The starting design is a 123-residue nanobody (VHH) against a cAMP-binding domain from Marinilabiliales, of the kind found in CRP and in the regulatory subunits of cAMP-dependent protein kinases. All structures and binding changes described here come from computational prediction, and none has been measured.

Target sequence: MEDFSVLFSYFEKIGNRKLTDTEKAEIVSVFRKETFNKKQRIFNAGDENTRHYYIEKGLLRMYIIDQSGKEFNLLFGKERQWLGDLGTPATTSYYLEAVEKTTVFSISESAFAAIMSKYTELSSNIRRSYIFLQKRFVAILSKTAEENYEELLNNDPDLVQRLPQYHISSYLGVTPVFLSKIIAKKARKRD

Starting design: QVQLVESGGGLAQAGGSLRLSCAASGRISSNTLMAWFRQPPGKEREFVAAGVWSIGFTYYADSVKGRFTISRDNAKNTVYLQMNSLKPEDTAVYYCAARDLALTSDEERLTYWGQGTQVTVSS

A model of the two together, with the target as the first chain:
Amino acid sequence: MEDFSVLFSYFEKIGNRKLTDTEKAEIVSVFRKETFNKKQRIFNAGDENTRHYYIEKGLLRMYIIDQSGKEFNLLFGKERQWLGDLGTPATTSYYLEAVEKTTVFSISESAFAAIMSKYTELSSNIRRSYIFLQKRFVAILSKTAEENYEELLNNDPDLVQRLPQYHISSYLGVTPVFLSKIIAKKARKRD
Amino acid sequence: QVQLVESGGGLAQAGGSLRLSCAASGRISSNTLMAWFRQPPGKEREFVAAGVWSIGFTYYADSVKGRFTISRDNAKNTVYLQMNSLKPEDTAVYYCAARDLALTSDEERLTYWGQGTQVTVSS
């Protein structure tokens, strides 16, 4: 029997209550526990009926690719976070990929909508992730790469430590060389 | 290289409407983040609205949500800001901004800005 305890704890936390045996059975019936290897692509732009992912352990990136093949990392997801295409499109415009070996609980879009209507705290929790993406786009337009790096480091130092620098540079929209300059400058100021 | 030219500004009465246009030169991909900012008199420039049409993303500042709508006409390579229920506090210079999300740079910023169009809302 696969271990769903992390997922049950999540629902109990957002609902501030214990789950009944009936609720646990419902959750098990609609979620799938999956493991992805490092660099495994989970879904591609153009895919239909993509799933939503709650991360038990590991790290995912959600990104877009331009016509020249250049990647832009939009969001990262790590332990106890959701990642996936939160819109309601028939097809996704995003790529989702594991940065490291990752274990998740996945759910279909239709079952996700049903669960959100039943567990209203889940709806609020997921909405905060969408608001984060909105604020991130404003920051990309209005702040320097150094300012955006400082914000990432301050808000999630674990993520900065775990990611290869080229994924961070793609997230900031700068070359790896320029990111190295930012990191070196910041290290000197902290000493 | 992208140039942005705003138009459609002017004088409006409170409760009225205006539509701003931002015409982009050159090719603008669907992955380009397009936005409107504004600078009220004596204040810093502030975010108004943004969109990335390849992913169906739009976002509005709380102060304009429900009153303003951002849209794009891909055929004309133009982004619009429809401003309804105008208030005197909407008085500002409105700027169009663009950033290709996939573009990388060895510089601090890579956002293209228009020169701005004045919107004045009288009571």

Numbering runs sequentially along each chain and follows no antibody scheme. The binder lies against a largely hydrophobic target helix, with Leu33 of CDR1, framework residues Phe37 and Phe47, and Phe57 and Tyr59 of CDR2 covering the target's Gln134, Phe137, Val138 and Leu141. In CDR3, Leu101 rests on the target's Phe72, Glu108 meets its Thr144 and Phe178, and Thr111 hydrogen-bonds to its Leu141 backbone. Each design adds mutations to the working design, the best so far, and is compared with it.

L101S with S105Y is predicted to weaken binding greatly, leaving no reliable bound arrangement. Serine probably cannot replace the hydrophobic contact of Leu101 with the target's Phe72, and tyrosine adds bulk where Ser105 only grazed the target's Thr175 and Phe178. Both mutations are dropped.

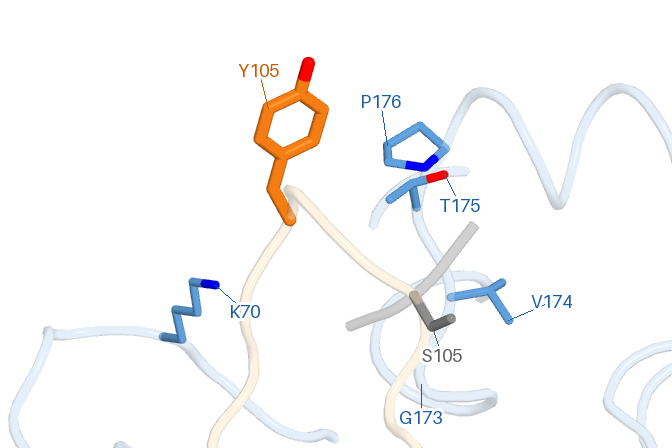
S105Y laid onto the earlier pose near target residues Gly173 to Pro176, with the old side chain gray, the new one orange and the target's residues blue. Only one of the repeated predictions is pictured each time, with dashes for its possible hydrogen bonds; a bond that most other predictions lack is treated as absent in the text.

F57V, T104P and T111Y together leave predicted binding about the same. Val57 loosens the contact with the target's Phe137, and Tyr111 stays on its Leu141 without the hydrogen bond. Possibly in compensation, Pro104 settles against the target's Val174 and Thr175, and the binder's Thr58 backbone bonds to Tyr130. The starting design remains the working design.

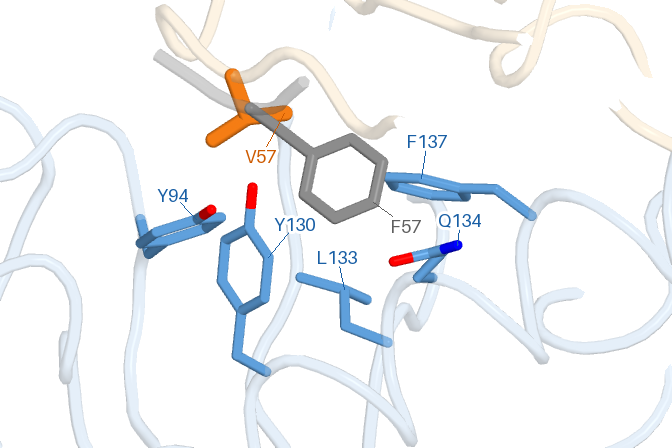
F57V with the target's Tyr94, Tyr130, Leu133, Gln134 and Phe137.

Combining L101K, S105F and E108K is predicted to weaken binding sharply, and the binder cannot be placed with confidence. Lys108 would remove the like-charge pairing with the target's Glu146, but any benefit may be outweighed by a charge at the hydrophobic Phe72 contact or by a ring at binder position 105. None is kept.

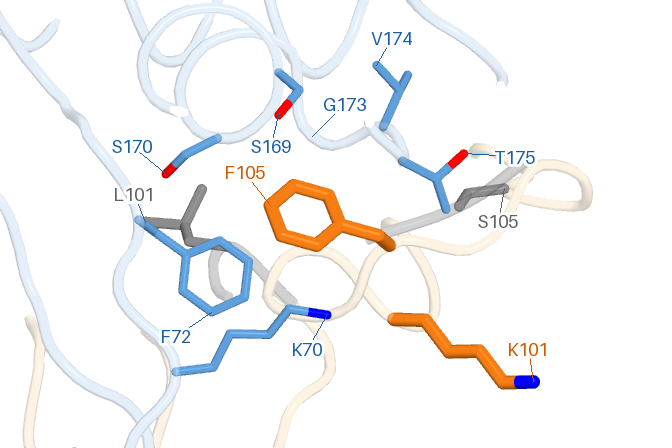
S105F and L101K with the target's Lys70, Phe72, Gly173, Val174 and Thr175.

R109L with T111I is predicted to weaken binding, though with some doubt. Arg109 had no stable contact, and leucine only brushes the target around Ile140 and Val174. Ile111 keeps the contact with Leu141 but has no hydroxyl to bond with it, and the binder's Glu108 leaves the target's Phe178. The pair is set aside.

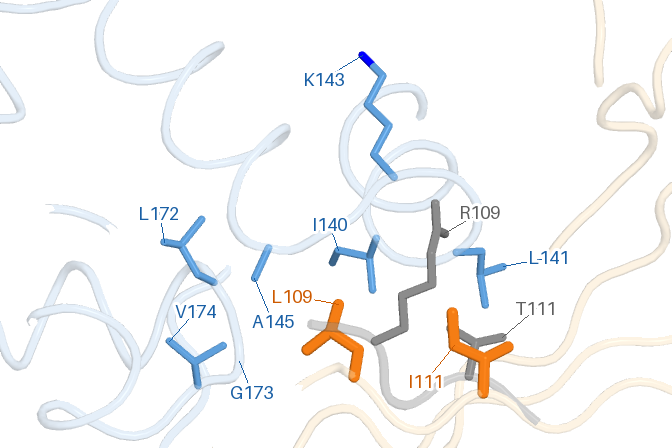
R109L and T111I with the target's Ile140, Leu141, Lys143, Ala145 and Val174.

A large loss of binding is predicted for L33G with E108P, which yields no dependable complex. Glycine removes the side chain that covered the target's Phe137 and Leu141, while proline may distort CDR3 where it met Thr144 and Phe178. The working design is unchanged.

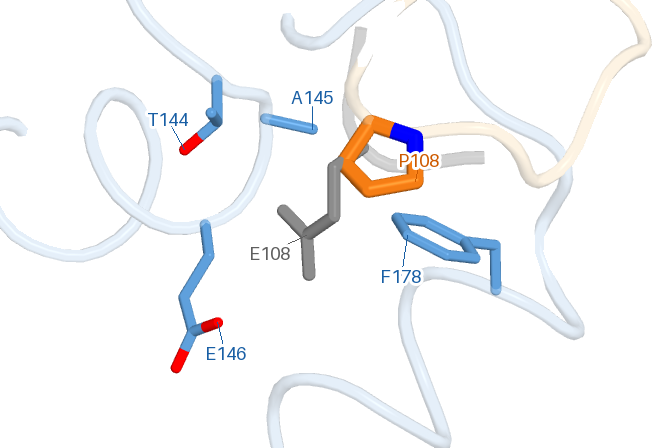
E108P with the target's Thr144, Ala145, Glu146 and Phe178.

A102F with T111V is predicted to strengthen binding. Ala102 hardly reached the target's Lys70, whereas phenylalanine lies across the strands bearing Ile64 to Asp66 and Lys70 to Phe72. Val111 stays on the target's Leu141 without a hydrogen bond, and the binder's Arg99 gains one to the Leu172 backbone. Burial of the new ring is the likeliest explanation, though it is not tested alone. This becomes the working design.

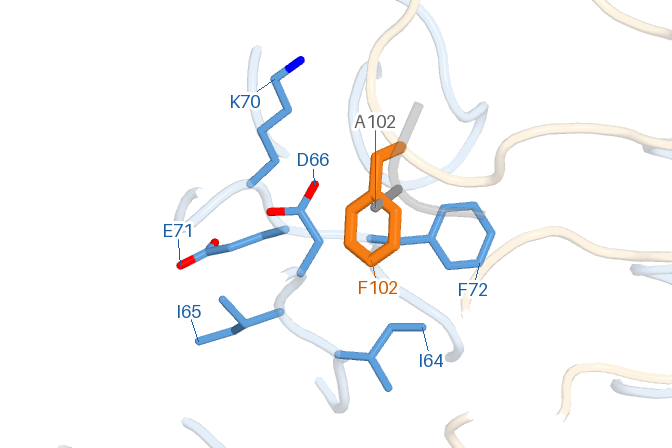
A102F with the target's Ile64, Ile65, Asp66, Lys70, Glu71 and Phe72.

Adding L103Q and T104R is predicted to strengthen binding. Position 103 remains marginal, but arginine reaches further than Thr104 did, bonding to the target's Glu71 backbone and lying along its Ser170, Val174 and Thr175. The binder's Ser105 now pairs backbone to backbone with Gly173 and Thr175, although Arg99 loses its bond to Leu172. CDR3 appears better seated on this target loop, and both mutations are carried forward.

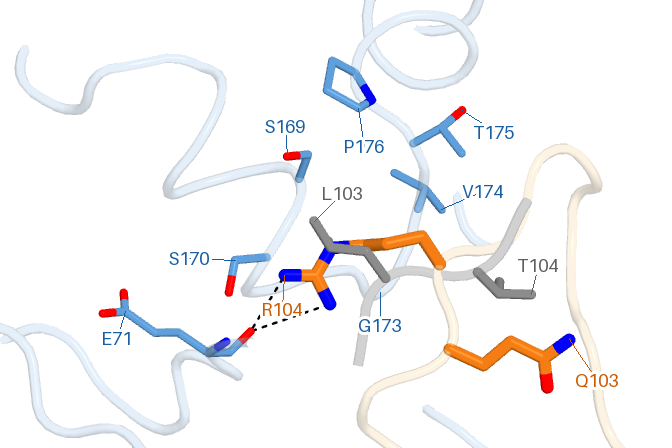
T104R and L103Q with the target's Glu71, Ser170, Gly173, Val174 and Thr175.

Y59F, E107F and V111A together are predicted to strengthen binding. Without the hydroxyl, Phe59 adds the target's Phe137 to its contacts with Gln134 and Val138, plausibly suiting this mostly nonpolar surface. Phe107 only skims the target's Phe178, as glutamate did, and Ala111 still reaches Leu141. The binder's Arg99 and Leu101 engage the target's Ile140, while bonds to Gly173 are lost. All three mutations enter the working design.

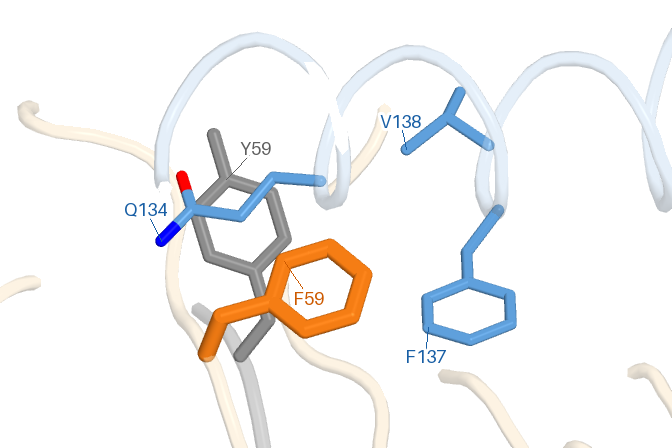
Y59F with the target's Gln134, Phe137 and Val138.

F59Y with Q103P is predicted to weaken binding. Pro103 gains contacts with the target's Lys70 and Gly173 to Thr175, but Tyr59 retains only Gln134, and the binder's Leu101 withdraws from Phe137 and Ile140. The gains at the loop apparently fail to make up for the losses on the helix, and neither mutation is retained.

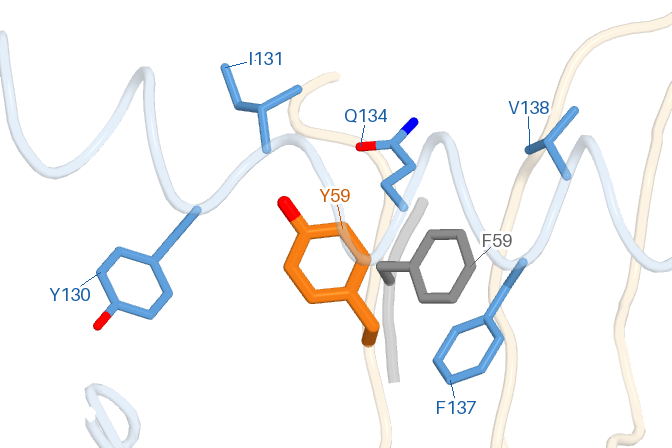
F59Y with the target's Tyr130, Ile131, Gln134, Phe137 and Val138.

A35L with F59Y is predicted to weaken binding greatly. Tyr59 again gives up the target's Phe137 and Val138. Leu35 presses on Leu141 more fully than alanine did, but the binder's Leu33 loses both that residue and Ile140, suggesting that the larger side chain crowds its neighbor out. The working design stands.

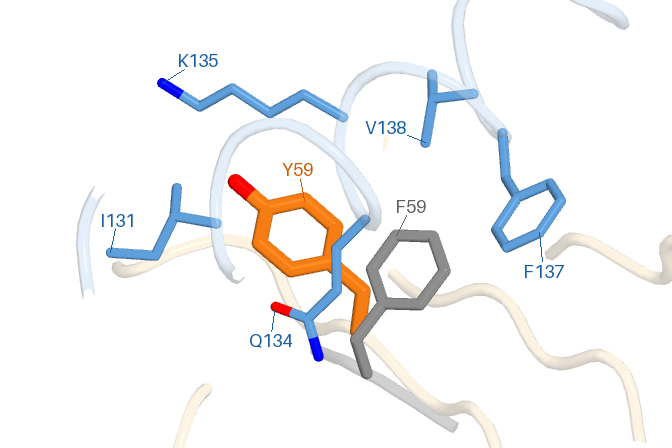
F59Y with the target's Ile131, Gln134, Lys135, Phe137 and Val138.

For L33E with F59K, the prediction is much weaker binding and no well-defined complex. Both mutations put charges where nonpolar side chains covered the target's Phe137 and its neighbors. Burying those charges is probably costly, and both are rejected.

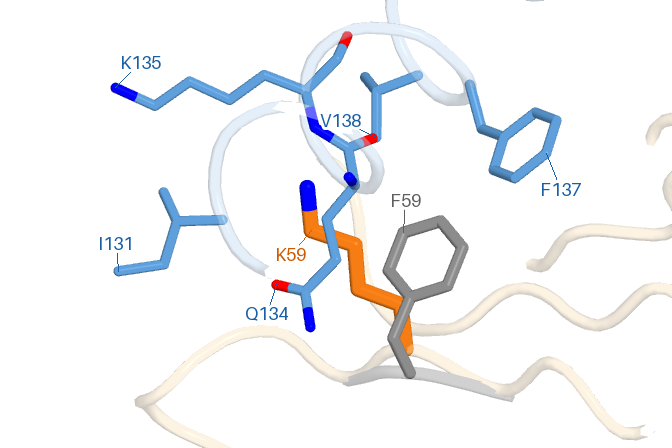
F59K laid onto the earlier pose with the target's Gln134, Lys135, Phe137 and Val138.

L33F with S105L is predicted to weaken binding. Phe33 keeps the target's Phe137 and Leu141, but it and the binder's Arg99 and Leu101 all lose contacts with Ile140, perhaps because the ring fits less closely than leucine. Leu105 preserves backbone pairing with the target's Thr175, although the binder's Asp106 loses its hydrogen bond there. The pair is not kept.

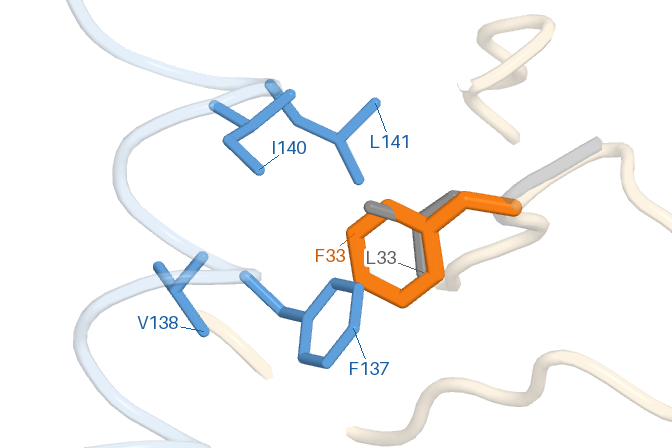
L33F with the target's Phe137, Val138, Ile140 and Leu141.

With I55L, F57L and F107L, predicted binding is essentially unchanged. Leu55 stays on the target's Tyr94 and trades Ser93 for Ile64, Leu57 touches the helix only lightly, and Leu107 remains peripheral. New helix contacts from the binder's Phe37, Phe47 and Phe59 may offset the smaller side chain at 57 and the contacts lost at Val138 and Ile140. The working design stays as it is.

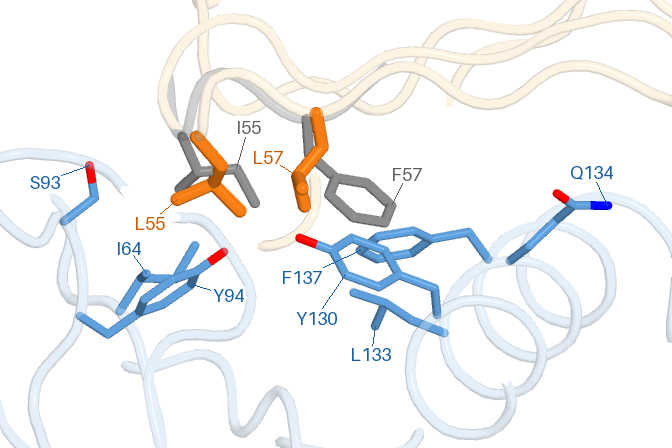
F57L and I55L with the target's Ile64, Tyr94, Tyr130, Leu133 and Phe137.

L33I with I55T is predicted to weaken binding sharply. Ile33 no longer reaches the target's Ile140, and Thr55 gives up Tyr94 while touching Ile64 and bonding through its backbone to Ser93. Altered branching at 33 and lost hydrophobic surface at 55 may contribute, but these modest contact changes do not explain so large a drop. Both mutations are dropped.

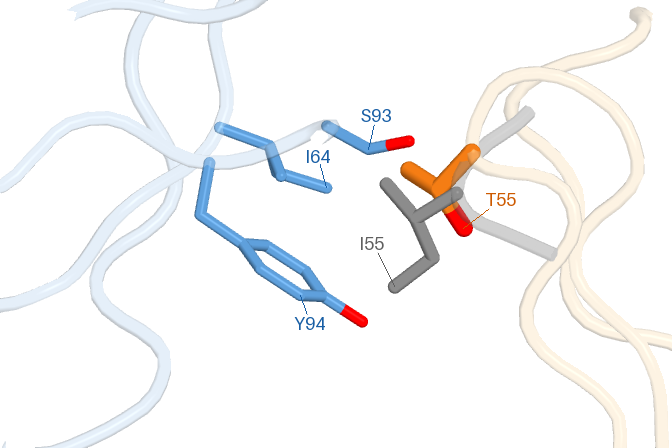
I55T with the target's Ile64, Ser93 and Tyr94.

L33M, F102K and D106F together are predicted to weaken binding greatly. The binder shifts on the target, and Met33 holds only Phe137. Lys102 loses nearly all the strand contacts of the phenylalanine, while Phe106 exchanges the bond to Thr175 for the target helix bearing Phe178 and Lys181. That new patch seems a poor substitute, and the design is discarded.

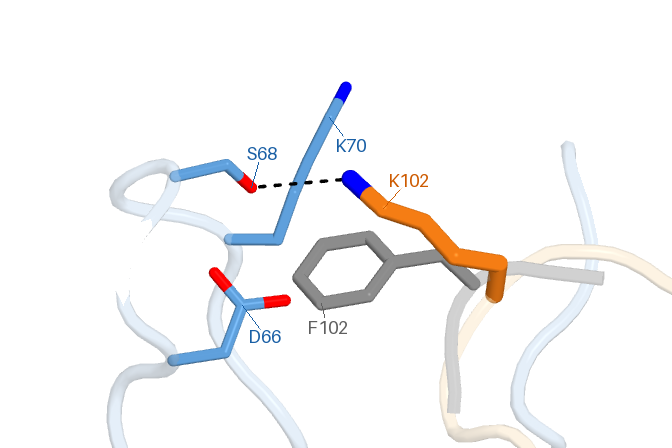
F102K with the target's Asp66, Ser68 and Lys70, the old binder laid onto the new pose.

R99E, L101I and E108F are predicted to weaken binding greatly, with no credible placement of the binder. Glu99 cannot donate the hydrogen bond that arginine made to the target's Ile140 backbone, and Phe108 lacks the carboxylate that probably bonded to the backbone of Ala145 and Glu146. Ile101 also changes the shape presented to Phe72 and Phe137. None is adopted.

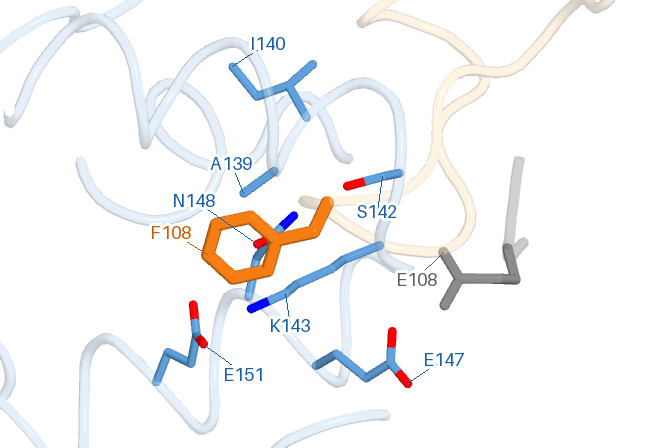
E108F laid onto the earlier pose with the target's Ile140, Ser142, Lys143 and Glu147.

R99V, L101Y and D106Y are likewise predicted to weaken binding sharply, and the pose becomes uncertain. The side chains that bonded to the target's Ile140 and Thr175 are replaced, and tyrosine may be too large for the space Leu101 occupied among Phe72, Phe137 and Ile140. The working design is retained.

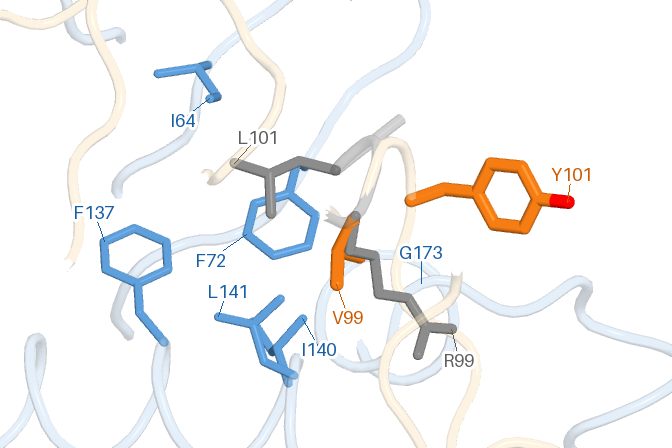
L101Y and R99V laid onto the earlier pose with the target's Ile64, Phe72, Phe137, Ile140 and Leu141.

The best design overall carries Y59F, A102F, L103Q, T104R, E107F and T111A. It is predicted to bind much more strongly than the starting design, and its interface is modelled with confidence.

Final design: QVQLVESGGGLAQAGGSLRLSCAASGRISSNTLMAWFRQPPGKEREFVAAGVWSIGFTFYADSVKGRFTISRDNAKNTVYLQMNSLKPEDTAVYYCAARDLFQRSDFERLAYWGQGTQVTVSS

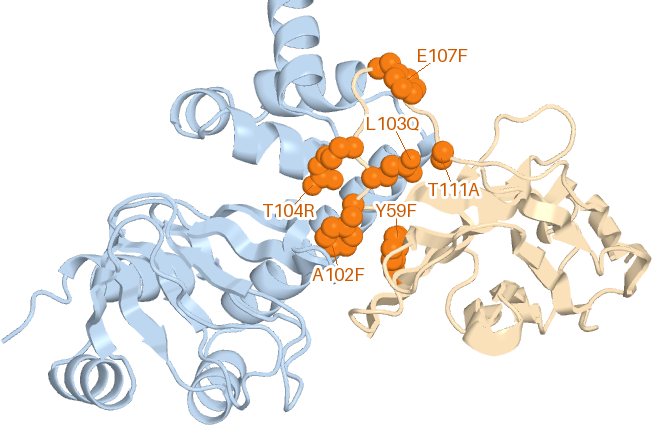
The whole final complex, with the target pale blue, the binder pale orange and side chains that differ from the start as orange spheres.

Because mutations always came in groups, the preferences at single positions are inferences. The predictions favor close hydrophobic cover of the target's Phe137, Val138, Ile140 and Leu141, supplied by the binder's Leu33, Phe37, Phe47, Phe59 and Leu101. Every design replacing Leu33 or Leu101 is predicted to bind more weakly, even with a similar side chain. On the target's strands, the predictions favor an aromatic ring at binder position 102 and a hydrophobic residue at 55.

Around this core, the favored side chains are polar: Arg99 and Arg104 for the target's backbone at Ile140 and Glu71, Asp106 beside a small residue at 105 for Thr175, and Glu108 for the backbone at Ala145 and Glu146. Binder positions 57, 107 and 111 appear more tolerant. The predictions argue against charges at 33, 59, 101 or 102, a hydroxyl on the ring at 59, added bulk at 35 or 105, and new peripheral contacts gained at the expense of the hydrophobic helix.